The target is the bacillithiol system redox-active protein YtxJ from Chitinophagia, or possibly one domain of it. Its binding site is mostly loops, bordered by helices and strands.

Target: MKWTPLQSMEQLNEIVTNSGTSTALLFKHSTRCSISTVALERLNKSSLSDRVPAYLLDLLSYREISNAIATRLQVPHESPQVLLIKNGECFYDESHLSITVEDIEKTLDKN

Starting minibinder: GKEEQKRAVRRLTAQLLALAAERGLEVTGEEEDLAGQMIVIVYAAGRADTFEGLVHAFRDRPDRVLELVAPHFSEADLEMAADFRRRFAEAVR

This is the structural model for those sequences.
């Protein structure tokens, strides 16, 4: 698994506006949170980044970007949270201990 | 199912945080995230399927709530959870 850090509003704008032809994966992560660490470990054992660009948002450092994701994509904020974005819209989100590679792969296979 | 649980946890989290705000409790972003994590665990254990049940669990069953969440939290997060739960219980008393 290979993560691109999401650290600026310009990056978020590019992901949302440039996602018209391909899917992007966003993961909201808290480095202090045990549940978030478990979710990250699950994702790290995968090769999802071979299928789609994967972005990691550090919630301790970039809460403003997390709030913008929730507002622009109309998905309630949760931590940890994974989002799949295509055509400027979030078409899959999952949170907490429900985050699994199987669900994400299955969703990518359908879209 | 899974979608029904997701909707319920989001509704319960929003209701709990709205009540906290109404009672003047200052809640940080980390505490909001922690509250959601606590609620999903308590909900999954069958201890909070209504908002009234959630408030009862947080106010009147503190040892049970903390016991349920402890396996999922670091020591530091568990201390924050205990502190948030106590402040919430006081605010809604």
């Amino acid at each position: 698994m290979k993560w691109t850090p999401l650290q600026s509003m310009e990056q978020l704008n590019e992901i949302v506006t440039n996602s018209g032809t391909s899917t992007a994966l966003l993961f909201k992560h808290s480095t202090r949170c045990s549940i978030s660490t478990v979710a990250l470990e699950r994702l790290n054992k995968s090769s999802l980044s071979d299928r789609v660009p994967a972005y990691l948002l550090d919630l301790l450092s970039y809460r403003e970007i997390s709030n913008a994701i929730a507002t622009r994509l109309q998905v309630p904020h949760e931590s940890p949270q994974v989002l799949l974005i295509k055509n400027g819209e979030c078409f899959y989100d999952e949170s907490h201990l429900s985050i699994t590679v199987e669900d994400i792969e299955k969703t990518l296979d359908k879209n | 199912g899974k979608e029904e649980q997701k909707r319920a946890v989001r509704r319960l989290t929003a209701q709990l945080l709205a009540l906290a705000a109404e009672r003047g409790l200052e809640v940080t972003g980390e505490e909001e995230d922690l509250a959601g994590q606590m609620i999903v665990i308590v909900y999954a254990a069958g201890r909070a399927d209504t908002f009234e049940g959630l408030v009862h669990a947080f106010r009147d069953r503190p040892d049970r709530v903390l016991e349920l969440v402890a396996p999922h939290f670091s020591e530091a997060d568990l201390e924050m959870a205990a502190d948030f739960r106590r402040r919430f219980a006081e605010a809604v008393r």

The binder's first helix faces the target's acidic Glu78, Asp93 and Asp103, while its second runs past the target's Arg63, Ile35 and His96. All structures and effects here come from computation, not experiment. Each mutant is made from the best design so far, the reference, and compared with it. Substituted residues always belong to the binder.

Problem: What is the predicted binding outcome of Gly36 to His, Gln37 to Asn and Met80 to Asp?

Solution: Greatly impaired binding. In helix 2, His36 lies against target Glu78 and His96, and Asn37 keeps the glutamine's contacts. Asp80 adds a salt bridge to target Arg32, but binder His72 leaves target Ile35. These gains make the size of the drop hard to explain.

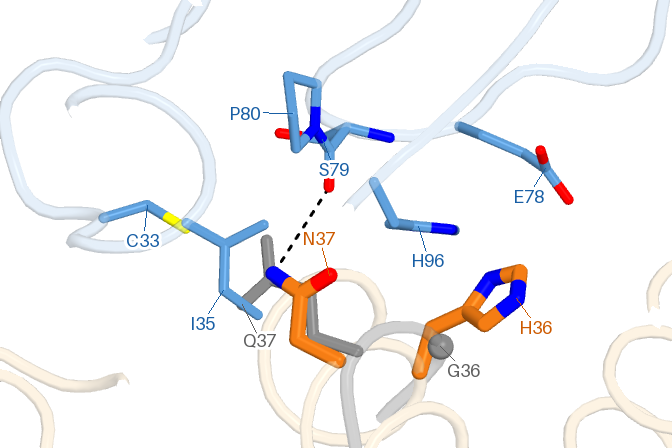
Gln37 to Asn and Gly36 to His near target Ile35, Glu78 and His96, with old side chains gray, new ones orange and target residues blue. Here and below, any dashes link polar atoms that lie close in one sampled model; the discussion ignores those that don't recur across predictions.

Problem: Does modelled binding survive Arg10 to His, Glu30 to Asp and His72 to Tyr intact?

Solution: No, it weakens sharply. Arg10 forms salt bridges with target Glu78 and Asp93, whereas the shorter, mostly neutral histidine replaces them with a hydrogen bond to Glu78. That loss may outweigh Asp30 pairing with target Arg63 and Tyr72 hydrogen bonding to target Ser34.

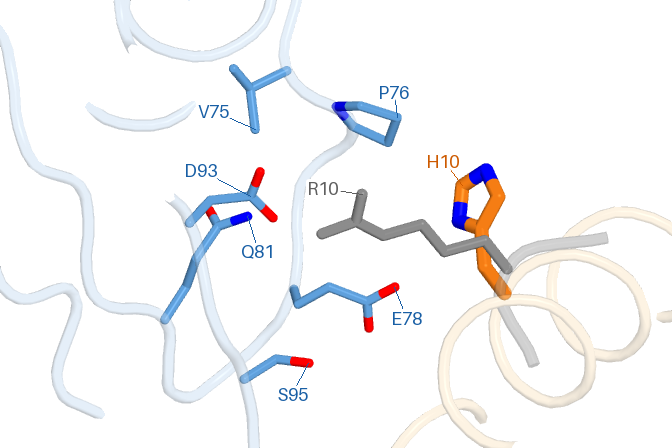
Arg10 to His beside target Pro76, Glu78 and Asp93.

Problem: How would you characterise the impact of Lys6 to Arg, Arg10 to Lys and Glu32 to Tyr on the bound state?

Solution: It is predicted to be greatly destabilised, with no reliable placement of the binder. The helix 1 substitutions keep their charge but alter reach and shape, while Tyr32 removes an acid that pairs with target Arg63. Any of them could be responsible.

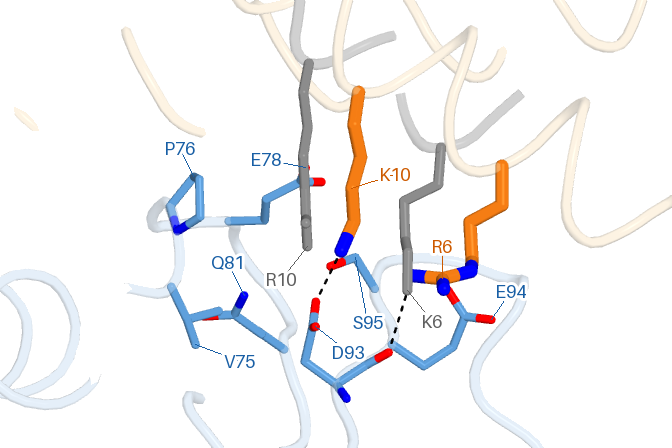
Arg10 to Lys and Lys6 to Arg near target Glu78, Asp93 and Glu94.

Problem: What binding outcome is expected from Lys2 to Glu and Glu30 to Arg?

Solution: Much poorer predicted binding. Lys2's salt bridge with target Asp103 becomes an encounter between two acids. Arg30 only grazes target Leu60, on which the glutamate rests, and sits near target Arg32 and Arg63. Repulsion at both positions is plausible.

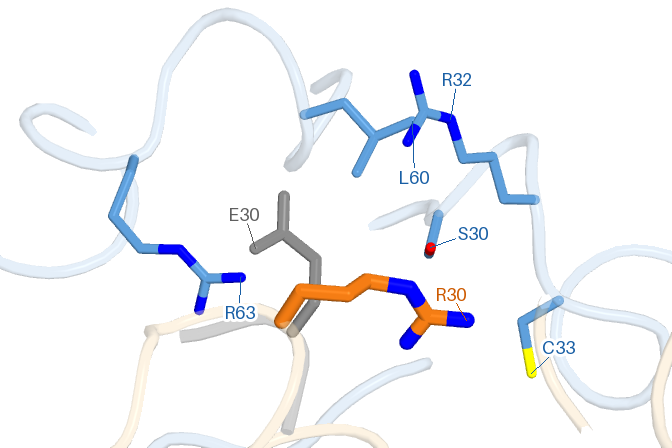
Glu30 to Arg among target Arg32, Leu60 and Arg63.

Problem: Does binding survive Lys2 to Gln, Lys6 to His and Asp33 to Glu intact?

Solution: No, predicted binding falls steeply and the docking is uncertain. The lost lysines pair with target Asp103 and Asp93. Asp33, in helix 2, engages target Arg63, His77 and Ser79, a snug arrangement that a longer acid might not fit.

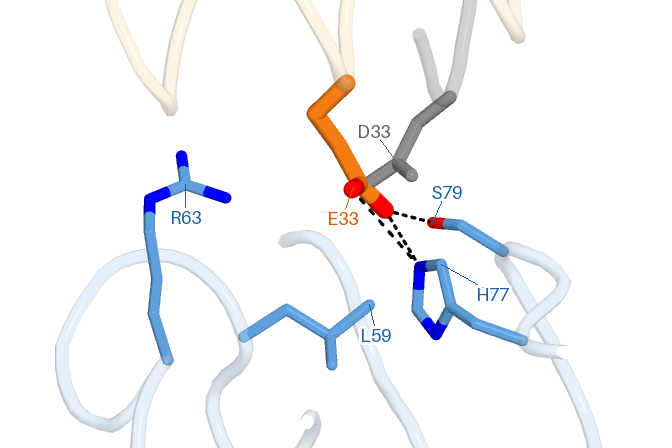
Asp33 to Glu near target Arg63, His77 and Ser79.

Problem: How do Glu30 to Lys, Val40 to Leu and Ile41 to Val affect the bound state?

Solution: It is heavily destabilised in the model, which settles on no trustworthy arrangement. Lys30 may be unwelcome near the target's arginines, though the resized side chains by target His96 and Ile35 could also matter.

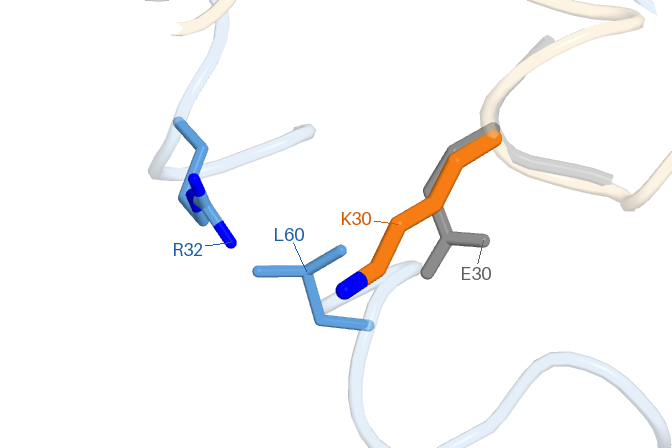
Glu30 to Lys near target Arg32 and Leu60.

Problem: What is the binding outcome of Gly29 to Asp, Gln37 to Pro and Ser74 to Thr?

Solution: Impaired binding is predicted. Asp29 gains a salt bridge with target Arg63, but Pro37 loses the hydrogen bond to target Ser79's backbone, and Thr74 loses the one to target Ser34. Proline may also distort helix 2.

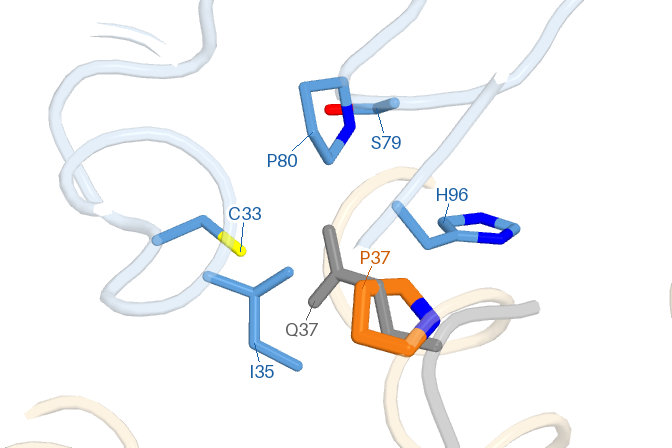
Gln37 to Pro near target Cys33, Ser79 and His96.

Problem: Does binding survive Ala18 to Arg intact?

Solution: Yes, predicted binding is about the same. Neither side chain at this helix 1 position makes lasting contact with the target, so the charge presumably has no partner.

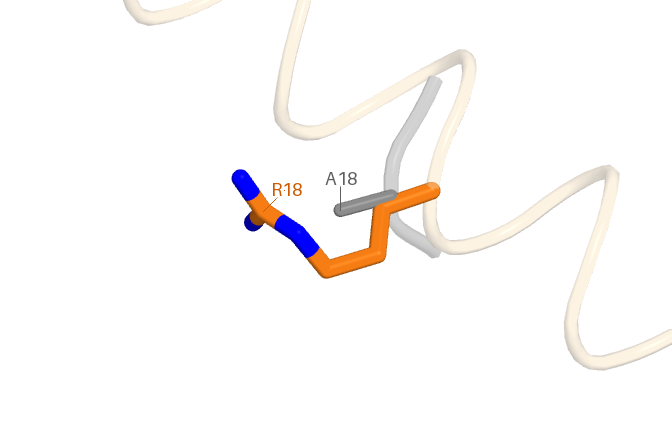
Ala18 to Arg, with no target residue close enough to draw.

Problem: How would you characterise the impact of Met80 to Leu on the bound state?

Solution: It is predicted to be essentially unaltered. In helix 5, methionine only brushes target Arg32, and leucine has no stable contact. Binder Glu30 also leaves target Leu60, suggesting that both contacts are minor.

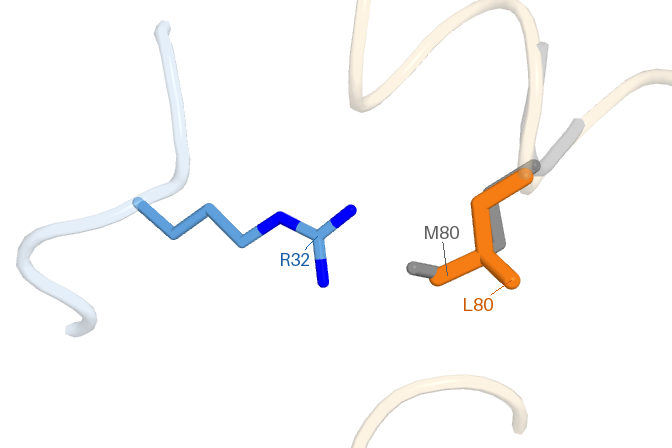
Met80 to Leu near target Arg32.

Problem: What binding outcome follows from Gly29 to Trp, His72 to Tyr and Phe73 to Met?

Solution: Roughly unchanged binding is computed. Trp29 spreads over target Leu59, Leu60 and Arg63, and Tyr72 reaches target Leu97 as well as Ile35. Met73 gives up the phenylalanine's contact with Ile35, so gains and losses may cancel.

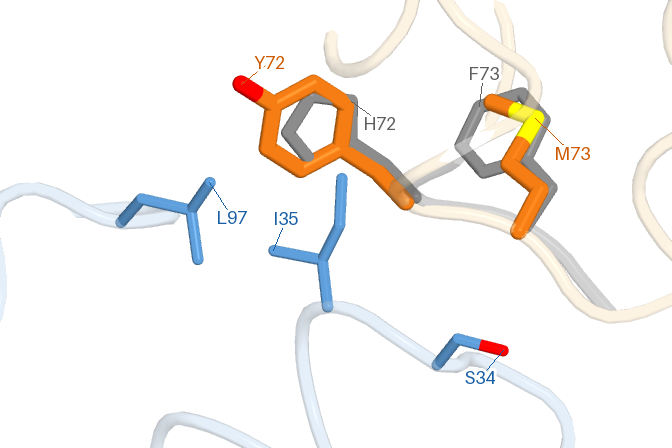
His72 to Tyr and Phe73 to Met by target Ser34, Ile35 and Leu97.

Problem: Does binding survive Gly29 to Asp intact when it is the only substitution?

Solution: Yes, and it is predicted to improve, making this mutant the reference. Glycine's backbone hydrogen bond to target Arg63 gives way to side-chain packing. Charge complementarity may help, although no salt bridge appears here. The earlier setback with Asp29 therefore probably comes from Pro37 or Thr74.

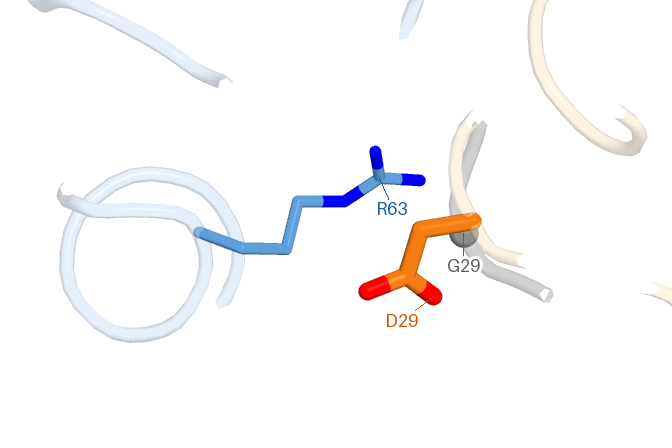
Gly29 to Asp beside target Arg63.

Problem: How do Val40 to His, Arg61 to His and Arg85 to Leu affect the bound state?

Solution: It is stabilised in the prediction, and all three substitutions enter the reference. His40 keeps valine's packing against target His96 and adds a hydrogen bond. Binder Gln37 now also meets His96, and binder Ile41 meets target Leu97. Positions 61 and 85 lie off the interface, but their contribution cannot be separated.

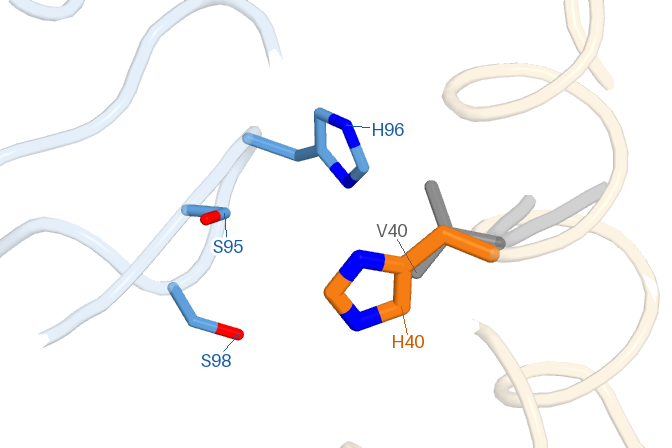
Val40 to His near target Ser95, His96 and Ser98.

Problem: What is the binding outcome of Val9 to His and Asp33 to Gln?

Solution: Severely impaired binding is predicted. His9, like valine, merely skims the target. Neutral Gln33 stays with target Ser79 but loses the salt bridge to Arg63 and the hydrogen bond to His77. New salt bridges from binder Asp29 and Glu30 apparently cannot compensate.

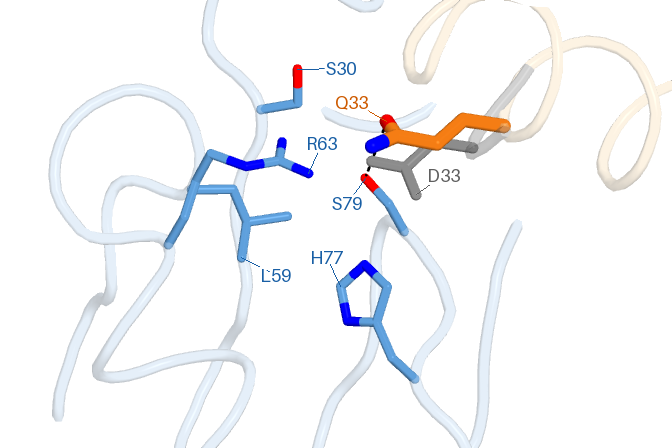
Asp33 to Gln among target Arg63, His77 and Ser79.

Problem: Does binding survive Arg10 to Asp, Asp29 to Glu and Gln37 to Ile intact?

Solution: No, modelled binding weakens drastically, leaving no dependable complex. Asp10 puts an acid where arginine pairs with two target acids, and Ile37 lacks the amide that bonds to target Ser79. Either may hurt, and the effect of lengthening residue 29 is unresolved.

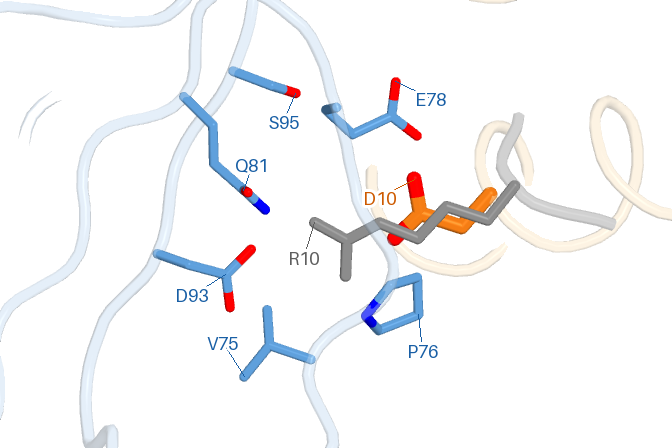
Arg10 to Asp near target Pro76, Glu78 and Asp93.

Problem: How would you characterise the impact of Arg10 to Glu and Asp77 to Pro on the bound state?

Solution: It is predicted to be strongly destabilised. Glu10 still lies against target Pro76 and Glu78, but like charges replace both salt bridges. In helix 5, Pro77 touches target Arg32 and forfeits aspartate's hydrogen bonds to target Ser34. Both substitutions plausibly contribute.

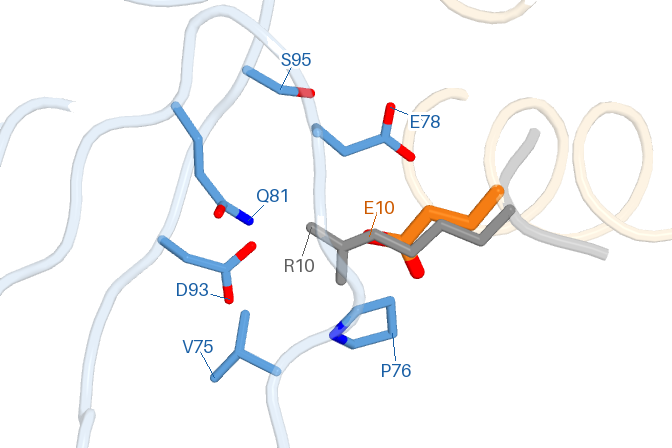
Arg10 to Glu facing target Glu78 and Asp93.

Problem: What binding outcome follows from Asp29 to Gln and Glu32 to Asp?

Solution: Weaker predicted binding. Gln29 still rests on target Arg63 but carries no charge, and the shorter Asp32 loses even glutamate's faint contact with it. Less negative charge near this arginine may explain the decline.

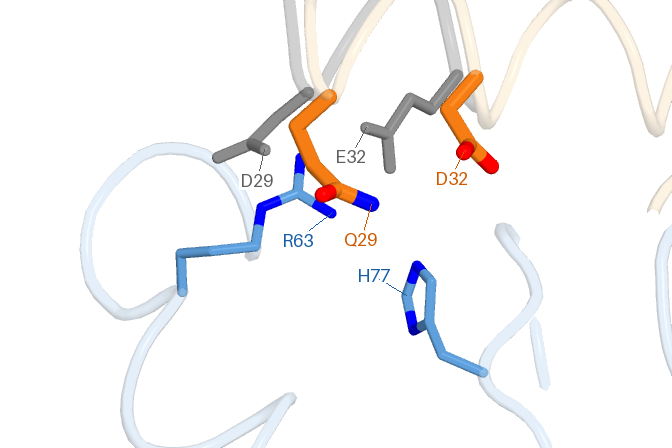
Asp29 to Gln and Glu32 to Asp near target Arg63 and His77.

Problem: Does binding survive Val9 to Arg and Asp77 to Glu intact?

Solution: Yes, and the prediction improves, so both are kept. Arg9 forms a salt bridge with target Glu78, which valine hardly reaches. Glu77 retains the hydrogen bonds to target Ser34 and adds packing against Cys33 and Ser34. Binder Lys6 and Glu30 also gain salt bridges, to target Glu94 and Arg32. Either substitution, or both, may account for the gain.

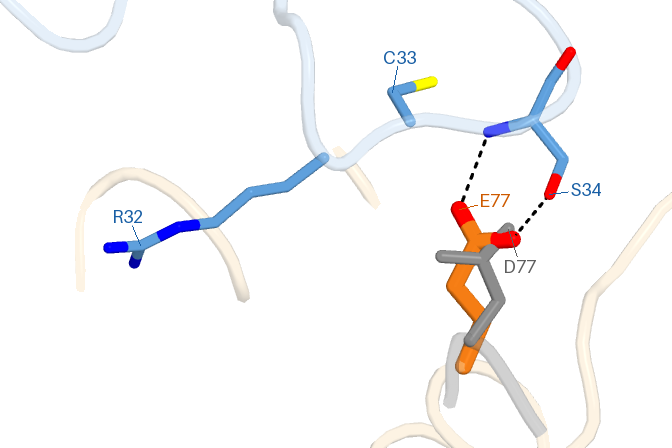
Asp77 to Glu by target Arg32, Cys33 and Ser34.

This last mutant is the best overall, with a confidently modelled interface and far better predicted binding than the start. It carries Arg9, Asp29, His40, His61, Glu77 and Leu85.

Final design: GKEEQKRARRRLTAQLLALAAERGLEVTDEEEDLAGQMIHIVYAAGRADTFEGLVHAFRDHPDRVLELVAPHFSEAELEMAADFLRRFAEAVR

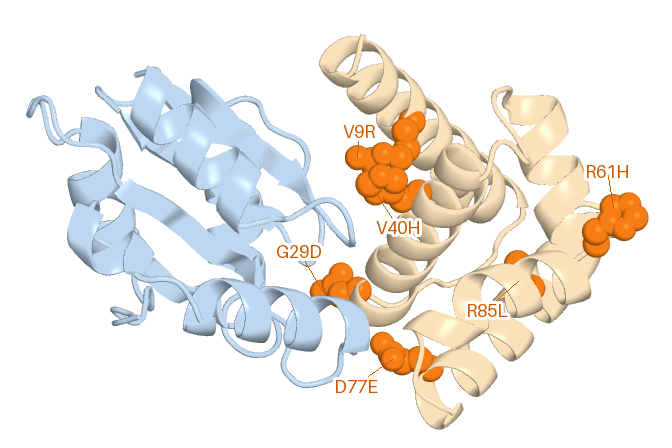
The final complex, with the target pale blue, the binder pale orange and the substituted side chains as orange spheres.

The predictions favor a binder that matches two oppositely charged patches. Binder Lys2, Lys6, Arg9 and Arg10 supply positive charge for target Asp103, Asp93, Glu94 and Glu78. Binder acids at 29, 30, 32 and 33 face target Arg63 and Arg32. Between the patches, the favored side chains are Gln37 for target Ser79's backbone, His40 for target His96, and Ile41, His72 and Phe73 to cover target Leu97 and Ile35. Binder Ser74 and Glu77 offer hydrogen bonds to target Ser34.

The predictions disfavor charge reversals at binder positions 2, 10 and 30, proline at 37 or 77, and any tested replacement of Arg10, Asp33 or Gln37. Each of these comes with other substitutions, so its individual cost remains an inference.